Designing a nanobody against a CBS-domain protein

A tryptophan, with the largest aromatic side chain of any amino acid, sits in a loop at this binding site. The target is a putative signal-transduction protein with CBS domains from Terriglobia, possibly just one domain of it. All structures and outcomes here are computed rather than measured.

Target: MKCKQAMTPDPVCCIPTDTVSNVAKRMKTEDVGSLPVCESRTSRKLVGIITDRDLAIKVVADSRDPNKVTTGDVMTWNPMTCHPDDDLDIAVHSMQSEQVRRIPIVNDAGVLVGIISQADIALRGSRPERTGEMVEDISRHSHAGVF

Starting nanobody: QVQLQESGGGLVQAGGSLRLSCAASERTSSLFLLGWFRQGPGKEREFAAAIVSIIDYPYYADSVKGRFTISRDNDKNTVYLQMNSLKPDDTAVYYCAATSRKRVKGGPDEDQYSYWGQGTQVTVSS

A model of the two together, with the target as the first chain:
Amino acid sequence: MKCKQAMTPDPVCCIPTDTVSNVAKRMKTEDVGSLPVCESRTSRKLVGIITDRDLAIKVVADSRDPNKVTTGDVMTWNPMTCHPDDDLDIAVHSMQSEQVRRIPIVNDAGVLVGIISQADIALRGSRPERTGEMVEDISRHSHAGVF
Amino acid sequence: QVQLQESGGGLVQAGGSLRLSCAASERTSSLFLLGWFRQGPGKEREFAAAIVSIIDYPYYADSVKGRFTISRDNDKNTVYLQMNSLKPDDTAVYYCAATSRKRVKGGPDEDQYSYWGQGTQVTVSS
Repeated sequence: MKCKQAMTPDPVCCIPTDTVSNVAKRMKTEDVGSLPVCESRTSRKLVGIITDRDLAIKVVADSRDPNKVTTGDVMTWNPMTCHPDDDLDIAVHSMQSEQVRRIPIVNDAGVLVGIISQADIALRGSRPERTGEMVEDISRHSHAGVF
Repeated sequence: QVQLQESGGGLVQAGGSLRLSCAASERTSSLFLLGWFRQGPGKEREFAAAIVSIIDYPYYADSVKGRFTISRDNDKNTVYLQMNSLKPDDTAVYYCAATSRKRVKGGPDEDQYSYWGQGTQVTVSS
């Protein structure tokens, strides 16, 4: 299975000049613990990643104003990524080694095209792809479902 | 084994300007974070400015924001600090710093910088 088959395509991103207050609201709205950061919303060239831990440690713990602190001030630049044509196992190993729950997928131009979460891997890793087999899998109803 | 060499320091009157240069032994595009720190008389070394080379994203300490501008020239392997509206409190030894680590967590964190110059003295007379 390739990353492009498992990824969430065209994920929501933020930019380095976004305030961390707005980023936190977006994490809440999207129900995610991290957001990819792009150079601009137009180019969508990936430059970073920002996590809820960044907000807790670098903003809240230091009593900084979340309406003045920007994403660029606290994000990780140049995060680990995978390519859409990479084997999904590469993304799994990268997430394990970097201890991250989400990994951005970028093309050869560095443009953000997707994101893979641990939940995406758990769902797809437990259900083998089968042409015509969805009916058979449902009728067997052994949850092959979860690792 | 990146070597950094500062130049451009000197004596200047308050309200004046100086441009510091830092020559690197490698292209600045391969140094993902480049910065300037300063140490005034009897003070701890503090962050002044930095640039993330990916998109030339600048960081400034509050004390210099609006007066200092950081830039780089990859073809000359050089990072610059343009210092305008200088104050006596800007008197310090200015150190150029850099890292070749790809994943960086912003400009102010001194612990990220692996390579340091020898420093150049800036003195602002009142």

Numbering is sequential along each chain, rather than by an antibody scheme. Every swap is in the nanobody, and each mutant is built from and compared with the best design so far.

1. In CDR2, the binder's Tyr57 rests against target Pro16, Gly72 and Trp77 and hydrogen-bonds to Thr70. What does Y57I do? Prediction: the mutant scores far below the starting design, which stays. No reliable binding pose emerges. Isoleucine is hydrophobic but has neither a flat ring nor a hydroxyl, so it probably cannot replace those contacts.

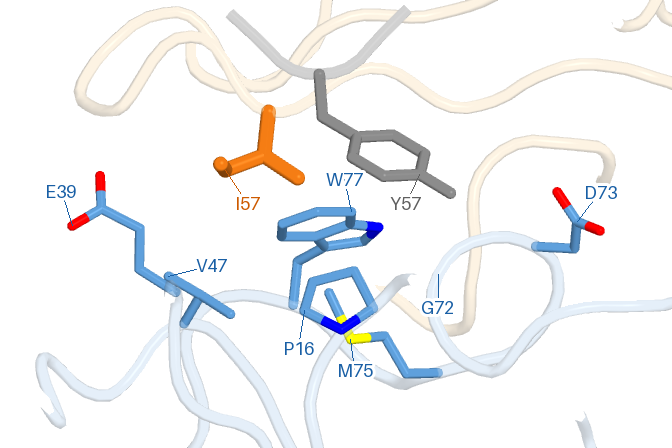
Y57I near target Pro16, Gly72 and Trp77, with the old side chain gray, the new one orange and target residues blue. Here and below, any dashes link polar atoms that lie close in one sampled model; the discussion ignores those that don't recur across predictions.

2. Binder Ile54 lies against target Trp77 and Asn78. In CDR3, Arg103 touches Thr76 and Pro79 and forms a salt bridge with Glu98, while Gly106 only grazes Asp73, Met75 and Trp77. How does I54E/R103K/G106L fare? Prediction: the modelled interaction gets stronger, and all three swaps carry forward. Lys103 keeps the salt bridge and makes backbone hydrogen bonds with Trp77 and Asn78. Leu106 settles against Trp77, whereas Glu54 merely brushes Leu46 and Val47. Elsewhere in the binder, Tyr57 gains a hydrogen bond to Asp73, Lys105 pairs with target Asp54, and Tyr59 loses its hydrogen bonds to Gly72 and Trp77. Covering the tryptophan with leucine may help, but no single swap can be credited.

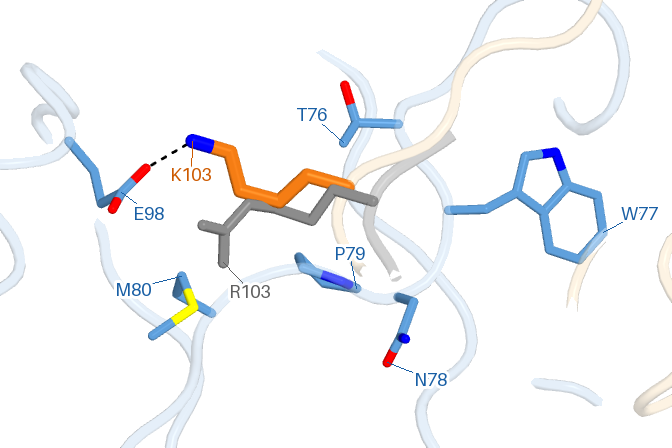
R103K beside target Thr76, Trp77, Asn78 and Glu98.

3. The binder's Tyr57 now hydrogen-bonds to both Thr70 and Asp73 of the target. What happens with Y57N, which offers a small amide? Prediction: predicted affinity is much lower, and mutant 2 stays. The nanobody finds no convincing pose. Asparagine can hydrogen-bond, but is probably too short to reach those partners and too small to cover Trp77.

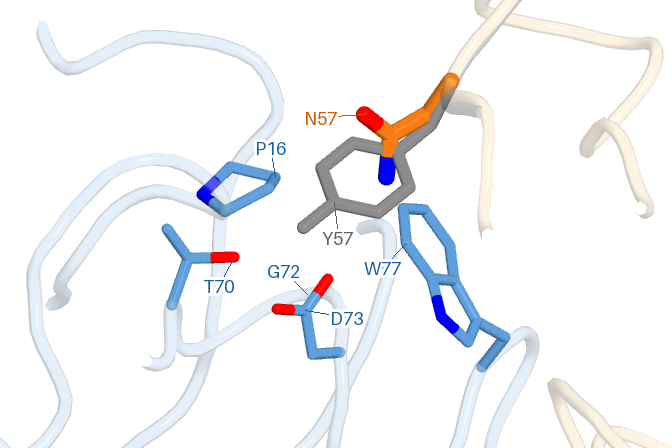
Y57N, laid onto the earlier design's pose, near target Thr70, Asp73 and Trp77.

4. Binder Lys105 touches target Thr76 and pairs with Asp54, close to the like charge of Lys58. Binder Tyr57 and Leu106 both contact Trp77. Where does Y57T/K105E/L106N land? Prediction: it underperforms heavily in silico, without a dependable pose, and is dropped. The swaps remove two contacts with the tryptophan and could bring an acid near target Asp54. Any of these might hurt.

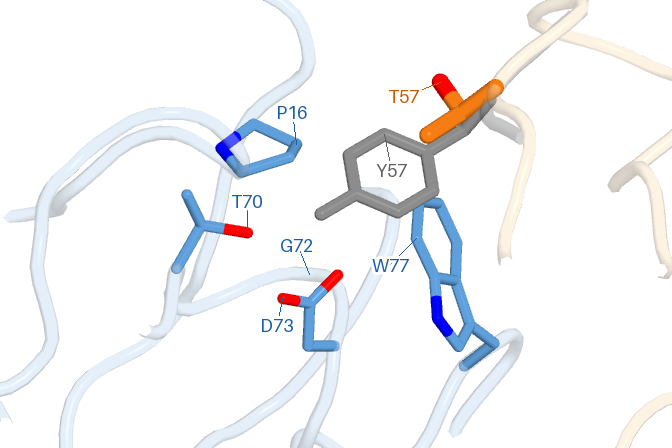
Y57T, laid onto the earlier design's pose, near target Pro16, Thr70 and Trp77.

5. The ring of binder Tyr57 lies against target Pro16, Gly72 and Trp77. How does leucine compare, in Y57L? Prediction: the modelled interaction gets much weaker, so tyrosine stays. With no trustworthy pose for the mutant, hydrophobic bulk alone seems insufficient here.

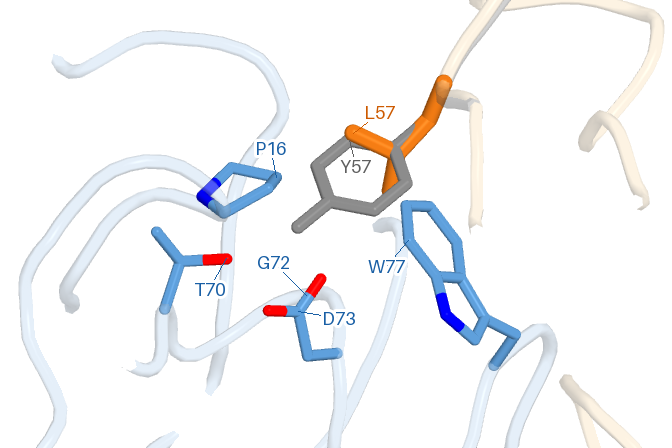
Y57L, laid onto the earlier design's pose, near target Pro16, Gly72 and Trp77.

6. Binder Leu106 leans on target Trp77. What follows from L106I, a swap to its isomer? Prediction: the mutant scores far below mutant 2 and is set aside. Its pose is uncertain. Isoleucine branches at the beta carbon, next to the backbone, which may constrain CDR3 in a way that leucine and the original glycine do not.

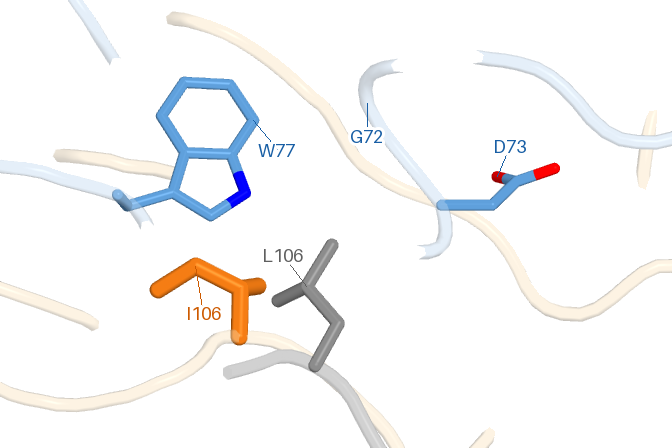
L106I near target Gly72, Asp73 and Trp77.

7. Binder Tyr57 carries a hydroxyl and hydrogen-bonds to target Thr70 and Asp73. Threonine also has a hydroxyl, so what does Y57T do alone? Prediction: predicted affinity is far lower, with no credible pose, and the swap is discarded. Threonine's hydroxyl probably sits too near the backbone to reach. This swap alone could account for the result of mutant 4.

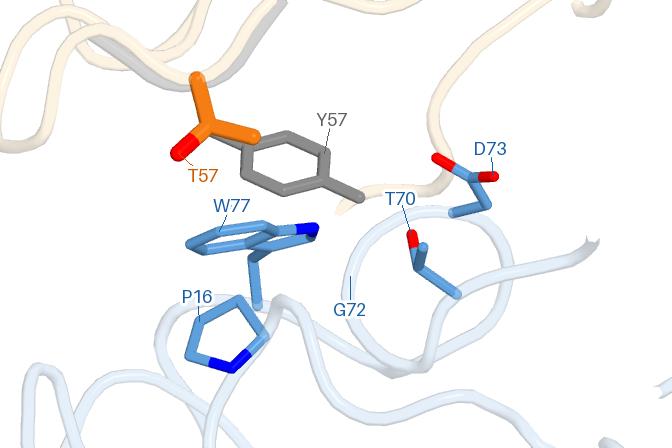
Y57T, laid onto the earlier design's pose, near target Thr70 and Asp73.

8. Binder Lys105 contacts target Thr76, attracted by Asp54 but near the positive Lys58. What is the effect of K105H? Prediction: it outperforms mutant 2 in silico and becomes the best design so far. His105 gives up the salt bridge but lies against Thr76 and hydrogen-bonds to it. A mostly neutral ring may suit this patch of mixed charge by easing repulsion from Lys58. Binder Glu54 and Lys102 also gain hydrogen bonds to Asn78, and Tyr59 to Arg64, while Lys103 loses its backbone bonds.

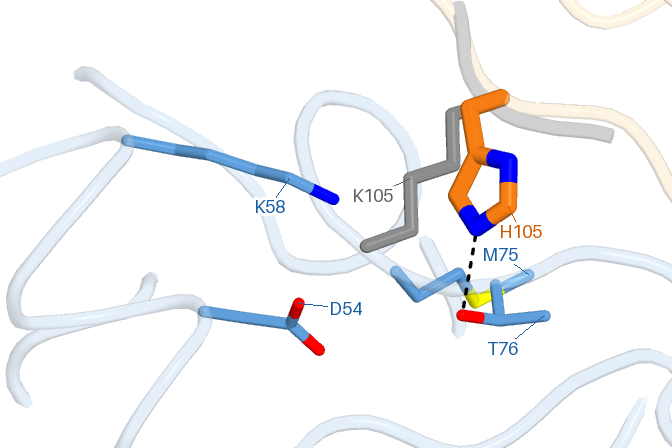
K105H among target Asp54, Lys58 and Thr76.

9. Binder Leu106 now rests on target Asp73. How does the smaller side chain of L106V fare? Prediction: it scores far below mutant 8, which stays. No firm pose is found. Valine shares isoleucine's beta branch, supporting the idea that this shape fits the loop poorly.

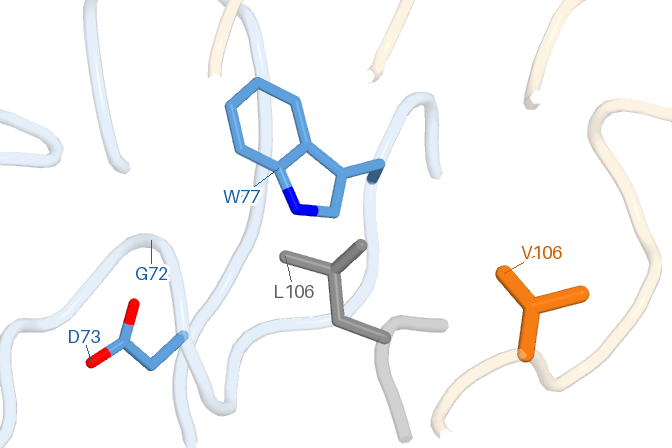
L106V, laid onto the earlier design's pose, near target Asp73 and Trp77.

10. In CDR2, binder Ile55 touches target Glu39 and Trp77. What does I55V, one carbon smaller, change? Prediction: predicted affinity is about the same, and isoleucine stays. Val55 keeps both contacts, so the extra carbon seems dispensable. Binder Phe32 gains contact with Trp77 and Asn78, and Arg101 hydrogen-bonds to Asn78. Meanwhile, Glu54 and Tyr59 lose their recent hydrogen bonds, and Leu106 leaves Asp73.

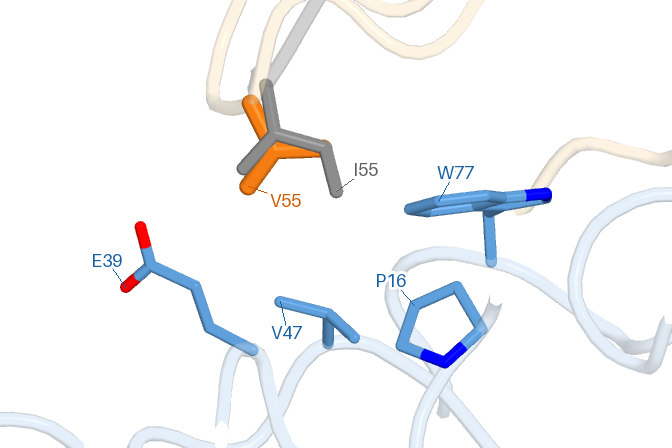
I55V near target Glu39 and Trp77.

11. Binder Tyr57 spans target Pro16, Thr70, Gly72, Asp73 and Trp77. What comes of Y57V? Prediction: the modelled interaction gets far weaker, leaving mutant 8 in place. The pose is unreliable, presumably because valine is short and has no side-chain group for hydrogen bonding.

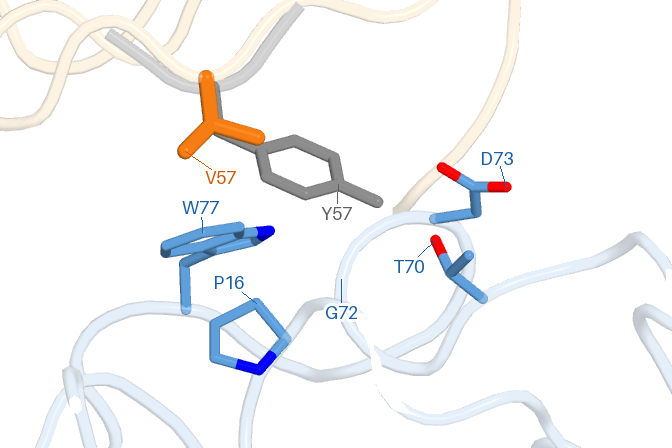
Y57V, laid onto the earlier design's pose, near target Pro16, Gly72 and Trp77.

12. Binder Ser100, in CDR3, has no lasting contact with the target. What does the added methyl of S100T do? Prediction: the mutant scores above mutant 8 and takes over as the best design so far. Thr100 makes no lasting contact either. Binder Phe32 and Arg101 engage the target, within the same set of gains and losses seen in mutant 10, so contacts do not explain the improvement. Threonine might steady the loop.

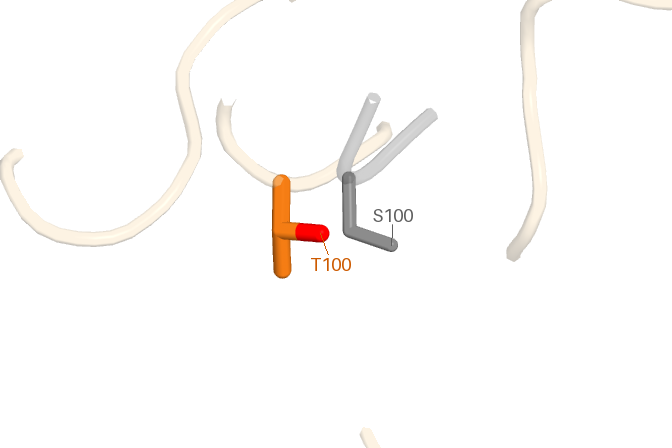
S100T, with no target residue close enough to be drawn.

13. Binder Glu54 now forms a salt bridge with target Lys45, while Tyr57 and Tyr59 both touch Asp73. How does E54D/Y57I/Y59G compare? Prediction: predicted affinity is much lower, and mutant 12 stays. No clear pose results. Y57I was damaging alone in the starting design, so little can be inferred about the shorter acid or the glycine.

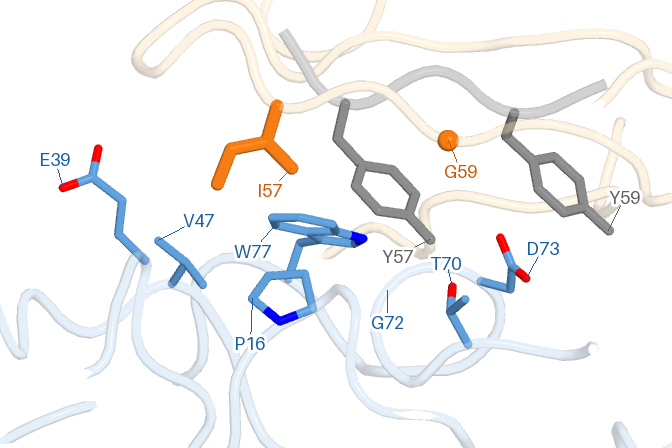
Y57I/Y59G near target Pro16, Gly72, Asp73 and Trp77.

14. Binder Lys103 lies along target Thr76 and pairs with Glu98. What happens with K103S? Prediction: the mutant underperforms by a wide margin in silico and is dropped. Ser103 makes backbone hydrogen bonds with Trp77 and Asn78, and binder Lys102 touches Met80, but the salt bridge is gone and Arg101 lets go of Asn78. Both arginine and lysine reach Glu98, suggesting that length and positive charge matter.

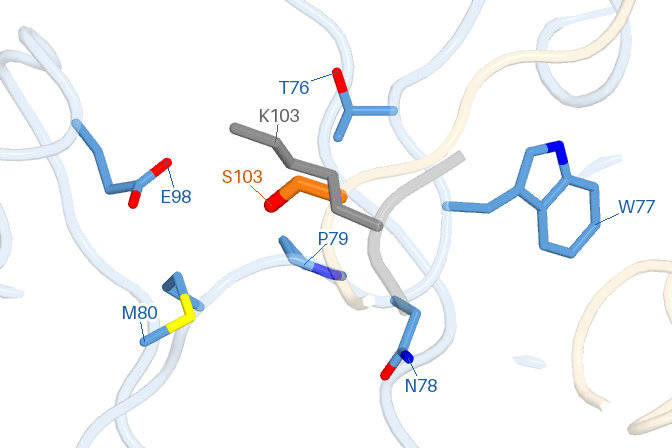
K103S near target Trp77, Asn78 and Glu98.

15. Binder Arg101 hydrogen-bonds to target Asn78, His105 to Thr76, and Tyr57 to Thr70 and Asp73. Where does Y57L/R101Y/H105T land? Prediction: it scores far below mutant 12, lacks a dependable pose and is not kept. Losing Tyr57 is probably enough, as in mutant 5, so the other swaps cannot be judged.

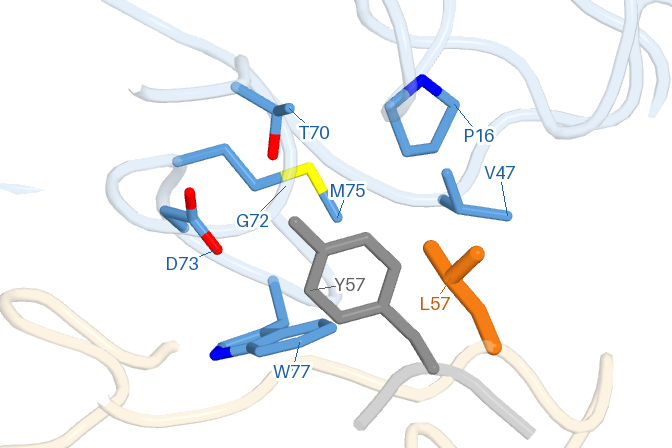
Y57L near target Pro16, Thr70, Asp73 and Trp77.

The overall best is mutant 12, carrying I54E/S100T/R103K/K105H/G106L. Its predicted affinity is far higher than the starting design's, and its interface is modelled with confidence.

Final nanobody: QVQLQESGGGLVQAGGSLRLSCAASERTSSLFLLGWFRQGPGKEREFAAAIVSEIDYPYYADSVKGRFTISRDNDKNTVYLQMNSLKPDDTAVYYCAATTRKKVHLGPDEDQYSYWGQGTQVTVSS

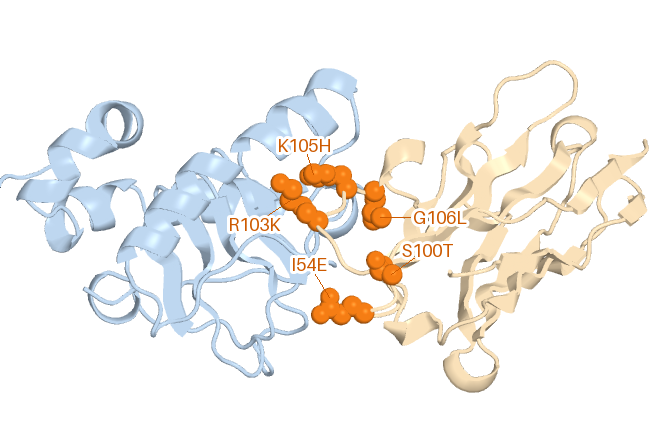
The final complex, with the target pale blue, the binder pale orange and side chains that differ from the start as orange spheres.

The predictions favor a binder that surrounds target Trp77, here with Phe32, Val52, Ile55, Tyr57, Val104 and Leu106, plus a backbone hydrogen bond from Val104. Binder position 57 favors tyrosine, which combines a broad ring with hydrogen bonds to target Thr70 and Asp73. Position 103 favors a long, positive side chain for Glu98, position 105 histidine against Thr76, and position 100 threonine. Valine serves about as well as isoleucine at 55. Binder Glu54 and Arg101 meet target Lys45 and Asn78, though neither was tested alone. The changes to avoid, by these predictions, are aliphatic or small polar residues at 57, serine at 103 and beta-branched residues at 106.